The target is DNA polymerase III subunit gamma/tau from Roseobacter, possibly just one domain of it: MKFSTQEVMAVPIQQAFDLLTEFSELEQAARRRGAQIQRLDALDGPAVGMQWMAVFVHRNRGRRVEVLLTELIAPHVIGVDFTSQGIKGQSRVELLALSPQRTRVMVSLEMRPGTLAARLLLQSLKIAKARLTERYKARVAQYLKELELKAEWQRPGED

The starting binder is a nanobody: QVQLVESGGGLVQAGGSLRLSCAASGRTFNILHMGWFRQAPGKERESVAAIIWGNGGTHYADSVKGRFTISRDNSKNTVYLQMNSLKPEDTAVYYCAATVLDDNEFPMVDEYWGQGTQVTVSS

Predicted structure:
Amino acid sequence: MKFSTQEVMAVPIQQAFDLLTEFSELEQAARRRGAQIQRLDALDGPAVGMQWMAVFVHRNRGRRVEVLLTELIAPHVIGVDFTSQGIKGQSRVELLALSPQRTRVMVSLEMRPGTLAARLLLQSLKIAKARLTERYKARVAQYLKELELKAEWQRPGED
Amino acid sequence: QVQLVESGGGLVQAGGSLRLSCAASGRTFNILHMGWFRQAPGKERESVAAIIWGNGGTHYADSVKGRFTISRDNSKNTVYLQMNSLKPEDTAVYYCAATVLDDNEFPMVDEYWGQGTQVTVSS
């Protein structure tokens, strides 16, 4: 099951990449949504092999997501693998400079079942795919807009 | 919120049949799939059968294929499990379960469970 979207950020490509790879900020964003986040690796700084365990509480049940950074090709590619509830997936961010101040951000998500229960869930989600696609696009667009706004706050007086 | 009520359990001799029913009520418009699980004493709960709400696609555990049939009645928000050729090994508490899409918490789903109905198969 696949989702994709693209957006344009009004920032240079290296700045877009840097914003998207501020992993401490991504951890904080997940914590603000109620997640418990821990690093499962000992790597220092952004690097392939970084790994997270996130636990979200939903209706008094912990829902676990493991994330592995698999691609980090500055300033063009960020790739992760993830597993959750028997679903195995990949997310990939690709960046293309449209101009010195504008970057196209292409985001994709693919999910496949690793268990019979996950197969049932993904098959039933296909019925709602159009609605889920619109929410996926909206969530990505909102997040990238937040990063774009953060870049504006950093421009005046930033070293 | 979705509420699930099972019925149709009981005692039956090996080789006999039973039909379980599970009526769903409440916010049923976002049901993705419904199914039956079972738990025998001292064993883990296991999946038995499931039906996809949108297209009627069915799934079965290998141990029940050819003997059990899951079906639904859209007008009653009810799923059924027809259990034929019952064996003593089918003795368990049978639970109805529903997976419901949470429209406000993409990509989250909620799981709802009935209280269970006892099925006992005597030799």

The site combines a helical stretch of the target, from L120 to Y136, with H58 and R63 on strands and R59 in a loop. The nanobody's CDR1 and CDR2 loops meet the helical part around L120 to I127, while CDR3 reaches both parts. Residues are numbered sequentially along each chain, without an antibody numbering scheme.

Every structure and outcome here comes from computational prediction, and no binding has been measured. Each mutant is made from, and compared with, the best design so far, called the template.

## Mutant 1: M108N

What happens when M108N puts a small polar amide in CDR3?

Result: The mutant ranks about level with the template, which stays. Methionine rests against target H58 and R63; asparagine still touches H58 and hydrogen-bonds to R63. Elsewhere, binder E105 gains a backbone hydrogen bond to target R139, while binder F106 trades target L132 and Y136 for R33. The gains and losses may simply cancel.

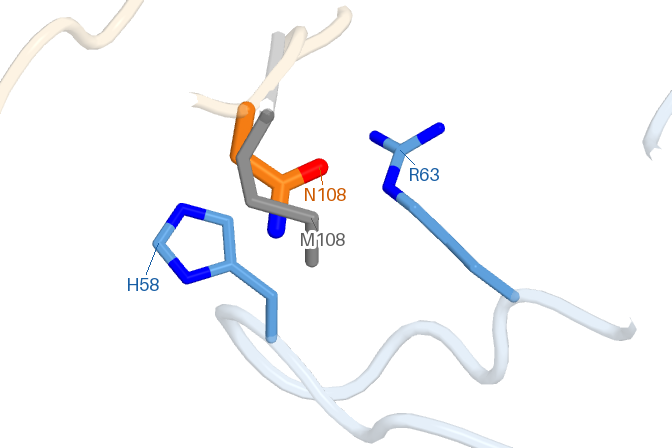
M108N beside target H58 and R63, with the old side chain in gray, the new one in orange and target residues in blue. In every panel, a dashed line is a polar contact in that particular model; the discussion ignores those that don't recur across predictions.

## Mutant 2: I52Q

How does CDR2 respond to I52Q, a swap from hydrophobic to polar?

Result: The predicted effect is strongly negative. Isoleucine sits against target L120, Q123 and S124, and with glutamine the complex can no longer be modelled reliably. A longer, polar side chain is probably a poor cover for the greasy L120.

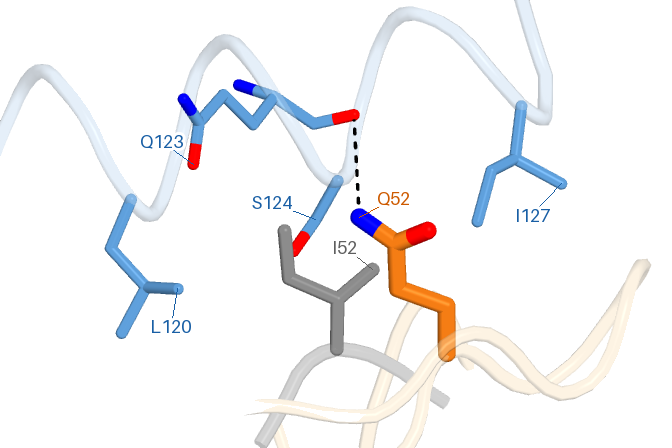
I52Q with target L120, Q123, S124 and I127.

## Mutant 3: F29S and G57I

What comes of pairing F29S in CDR1 with G57I in CDR2?

Result: This mutant ranks higher and becomes the template. Neither position touches the target consistently, before or after, and binder D103 loses its salt bridge to target R131, so the contacts do not explain the gain. Loop shape may be involved, but neither change can be credited alone.

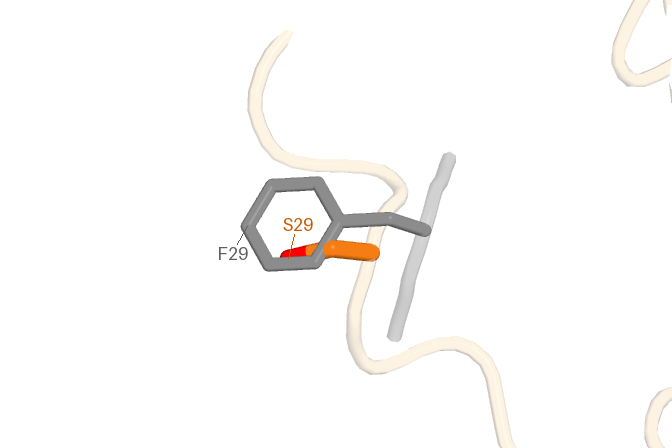
F29S, with no target residue near enough to be drawn.

## Mutant 4: A50P

What does a proline do at the start of CDR2, in A50P?

Result: It ranks far lower. The alanine's methyl group touches target L120, whereas the proline mutant has no dependable placement on the target. Proline restricts the backbone and lacks an amide hydrogen, so it may distort the part of the nanobody that receives L120.

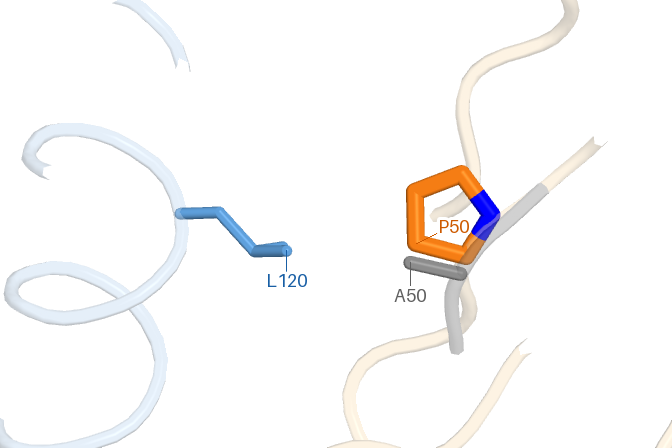
A50P next to target L120.

## Mutant 5: L101D and V109Y

How does CDR3 fare with an added charge and an added ring, L101D and V109Y?

Result: The predicted effect is large and negative, and the binding mode becomes uncertain. In the template, L101 meets target L132, and V109 touches target L121 while its backbone hydrogen-bonds to target R63. Aspartate is a poor partner for leucine, and tyrosine may be too bulky for the valine's place. Either or both could be responsible.

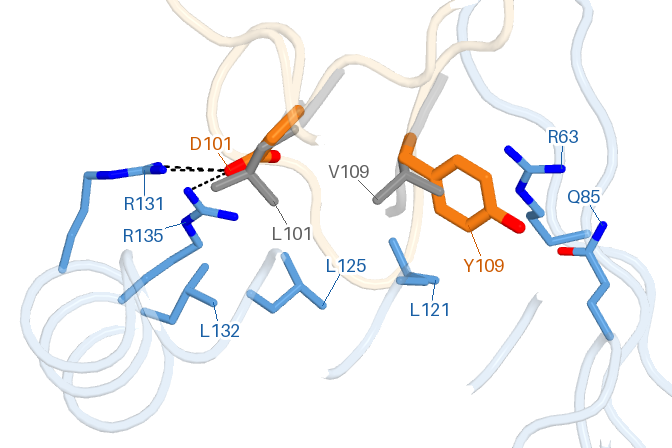
L101D and V109Y among target R63, Q85, L121, L125, R131, L132 and R135.

## Mutant 6: M108I

What about a branched hydrophobic side chain in CDR3, M108I?

Result: The predicted effect is positive, and M108I joins F29S and G57I in the template. Methionine's contacts with target H58 and R63 disappear, and isoleucine makes no lasting ones of its own. Since asparagine was tolerated too, methionine seems dispensable. Isoleucine branches close to the backbone and might steady the loop, but the contacts offer no explanation.

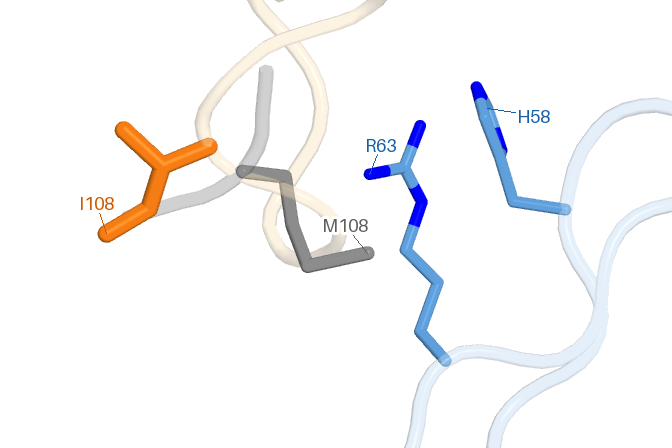
M108I with target H58 and R63.

## Mutant 7: D110Q

What follows when D110Q removes a negative charge from CDR3?

Result: The mutant ranks lower. In the current template, D110 hydrogen-bonds to target H58, lies against R59, and forms salt bridges with R59 and R63. Glutamine keeps only the contact with R59. It is both neutral and longer, and either difference could spoil the fit to this basic patch.

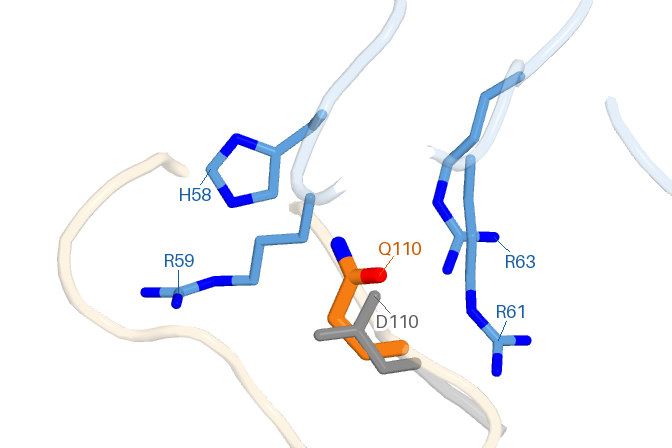
D110Q facing target H58, R59, R61 and R63.

## Mutant 8: H33T

How does H33T, a smaller polar residue in CDR1, compare?

Result: It ranks much lower. The histidine ring by now lies against target L120, L121 and S124, and with threonine the prediction settles on no trustworthy arrangement. Threonine is probably too short to cover the same stretch of helix.

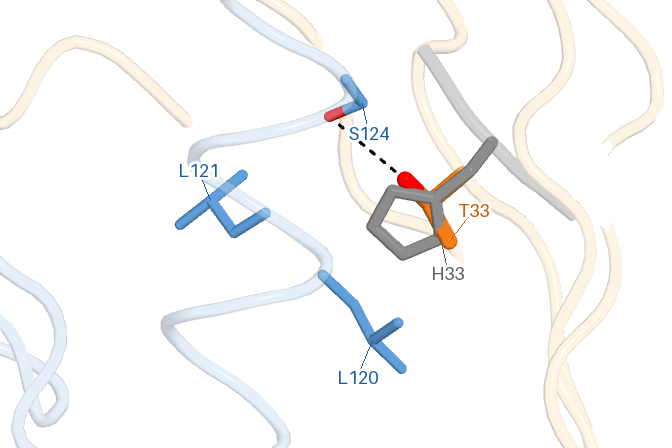
H33T with target L120, L121 and S124.

## Mutant 9: L32F

What is the effect of L32F, which enlarges a hydrophobic side chain in CDR1?

Result: Predicted binding suffers badly. Leucine fits against target S124 and L125, but the phenylalanine mutant cannot be placed with confidence. Both side chains are hydrophobic, so the trouble is likely the size or shape of the rigid ring.

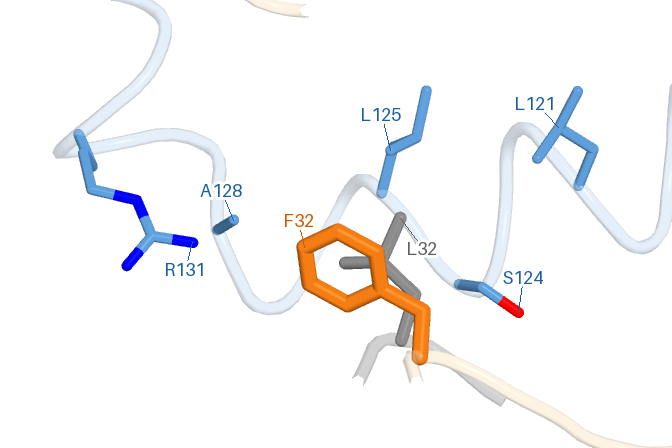
L32F near target L121, S124, L125, A128 and R131.

## Mutant 10: L101Q

What does a neutral polar residue do in CDR3, with L101Q?

Result: This mutant ranks far below the template. Leucine pairs with target L132, and glutamine leaves the modelled complex in doubt. The change is made alone and adds no charge, which suggests that the hydrophobic contact itself matters. That would also fit the outcome of the mutant containing L101D.

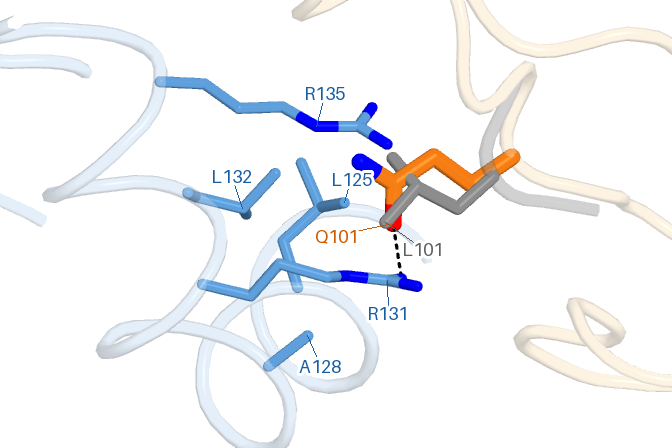
L101Q amid target L125, A128, R131, L132 and R135.

## Mutant 11: L32A

And if the CDR1 leucine shrinks, as in L32A?

Result: The predicted effect is sharply negative, with no reliable binding mode. Alanine probably cannot fill the space that leucine occupies against target S124 and L125. Taken with L32F, this points to a close fit that tolerates neither a ring nor a stub.

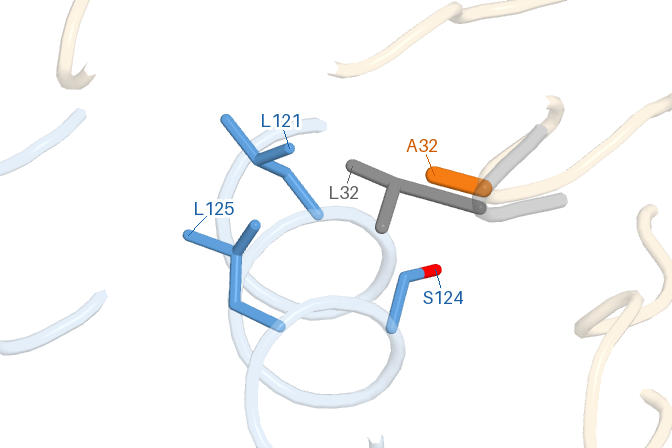
L32A with target L121, S124 and L125.

## Mutant 12: V109F

How does V109F, an aromatic ring in CDR3, do on its own?

Result: It ranks far lower. Phenylalanine keeps valine's contact with target L121 and reaches Q85, but the backbone hydrogen bond to target R63 is gone. Binder D110 also loses its packing against target R59, though binder N104 gains a backbone hydrogen bond to target R139. The ring probably pushes the loop out of position, as tyrosine may have done. Touching more of the target need not improve a design.

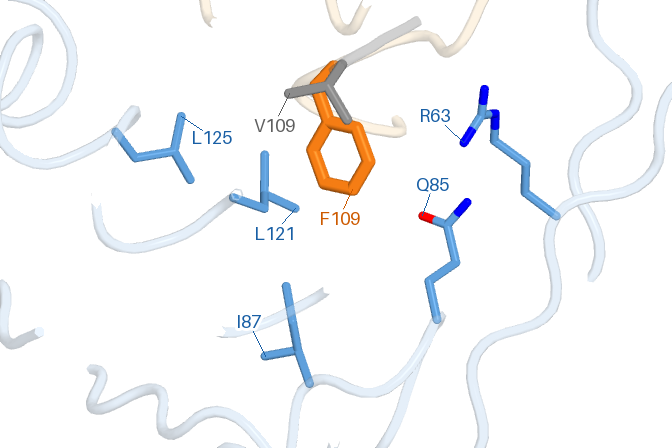
V109F with target R63, Q85, I87, L121 and L125.

## Mutant 13: D110E

What happens when D110E keeps the charge and adds a methylene group?

Result: The ranking drops steeply. Aspartate's hydrogen bond to target H58 and salt bridges to R59 and R63 give way to glancing contacts with H58, R61 and R63. Binder D102 also loses its backbone hydrogen bond to target R135. Charge alone is evidently not enough: glutamate and glutamine are both longer than aspartate, so its short reach probably matters.

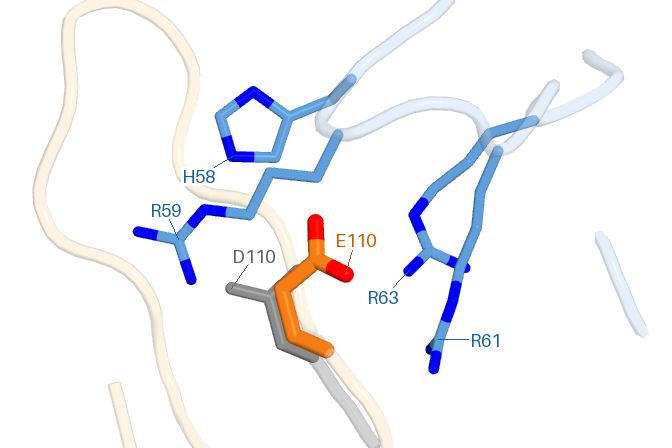
D110E facing target H58, R59, R61 and R63.

## Mutant 14: L32I and D103E

Where do two conservative changes lead, L32I in CDR1 and D103E in CDR3?

Result: Together they rank much lower, and no convincing complex emerges. In the template, L32 meets target S124 and L125, and D103 forms a salt bridge with target R135. Isoleucine moves the branch point, while glutamate moves the charge outward. The other position 32 mutants make L32I a suspect, but D103E could contribute as well.

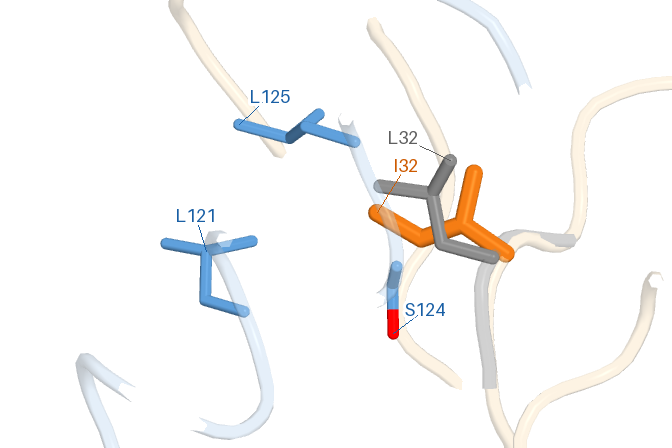
L32I with target L121, S124 and L125.

## Mutant 15: D102G

What does D102G do by removing a CDR3 side chain entirely?

Result: The ranking is essentially unchanged, and the template keeps its aspartate. Glycine loses the hydrogen bond to target H58 but retains the backbone hydrogen bond to R135. Binder E111 gains a backbone hydrogen bond to target R59, while binder Y112 loses its hydrogen bond there and binder D103 its salt bridge to target R135. The backbone at 102 may matter more than the side chain.

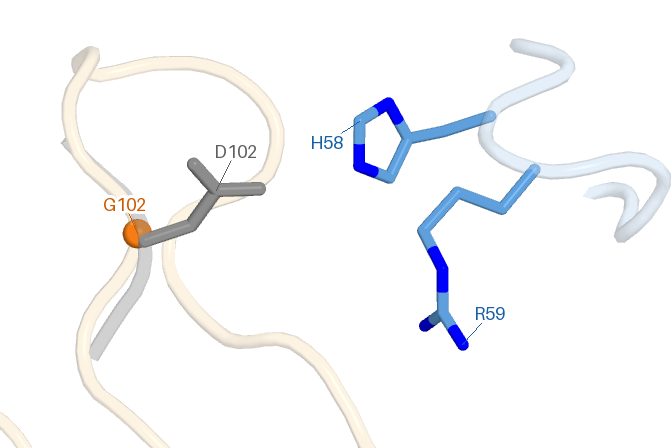
D102G with target H58 and R59.

## Mutant 16: P107A

What happens when P107A takes a proline out of CDR3?

Result: The mutant ranks higher and becomes the template. Proline lies against target H58 and R63, while alanine only brushes target L132. Binder D102 gains a salt bridge to target R59, binder I108 meets target R63, and binder D103 trades its salt bridge to target R135 for a backbone hydrogen bond. Binder D110 gives up its hydrogen bond to target H58 and its packing against R59, but keeps its salt bridges. A freer backbone may let the loop settle into a better overall fit.

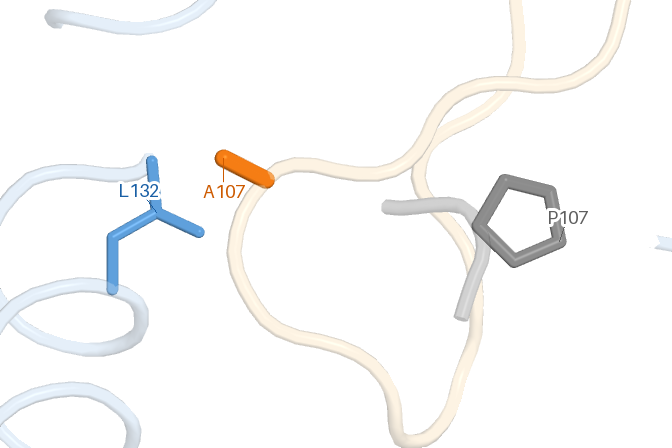
P107A near target L132, with the earlier binder overlaid on the new pose.

## What the predictions favor

The best design carries F29S, G57I, P107A and M108I. It ranks far above the start, and its interface is predicted with confidence: QVQLVESGGGLVQAGGSLRLSCAASGRTSNILHMGWFRQAPGKERESVAAIIWGNGITHYADSVKGRFTISRDNSKNTVYLQMNSLKPEDTAVYYCAATVLDDNEFAIVDEYWGQGTQVTVSS

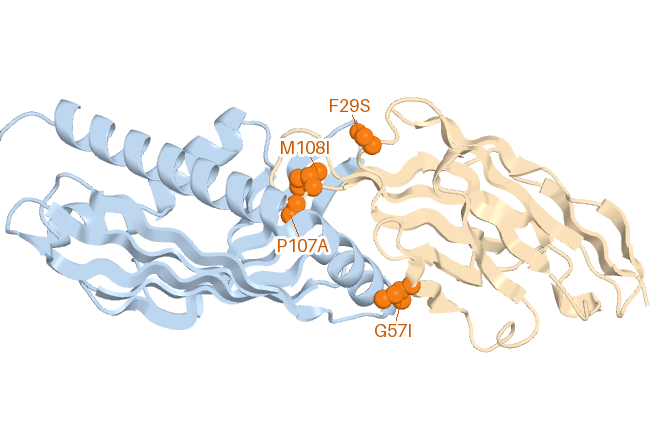
The final complex, with the target in pale blue, the binder in pale orange and the side chains that differ from the start as orange spheres.

Along the target's helical face, the predictions favor closely fitted, mostly hydrophobic side chains. Binder A50, I52 and H59 gather around target L120. Binder H33 covers target L120 and L121 and hydrogen-bonds to S124, and binder L32 fits against target S124 and L125. Farther along, binder L101 and F106 meet target L132, with F106 also touching target F3, L109 and Y136, although F106 itself is never varied.

At the target's basic residues, the models favor well-placed acids and backbone hydrogen bonds. A short aspartate at binder 110 pairs with target R59 and R63, and a compact valine at binder 109 keeps its backbone bonded to target R63. Binder E105 and E111, also untested, pair with target R139 and R61, respectively, while backbone hydrogen bonds hold CDR3 to target R135.

The changes to avoid in the binder are polar replacements at 52 and 101, proline at 50, resizing L32, shrinking H33, aromatic rings at 109 and longer side chains at 110. The predicted gains come from positions whose contacts are absent or replaceable: 29 and 57 changed together, alanine at 107 and isoleucine at 108.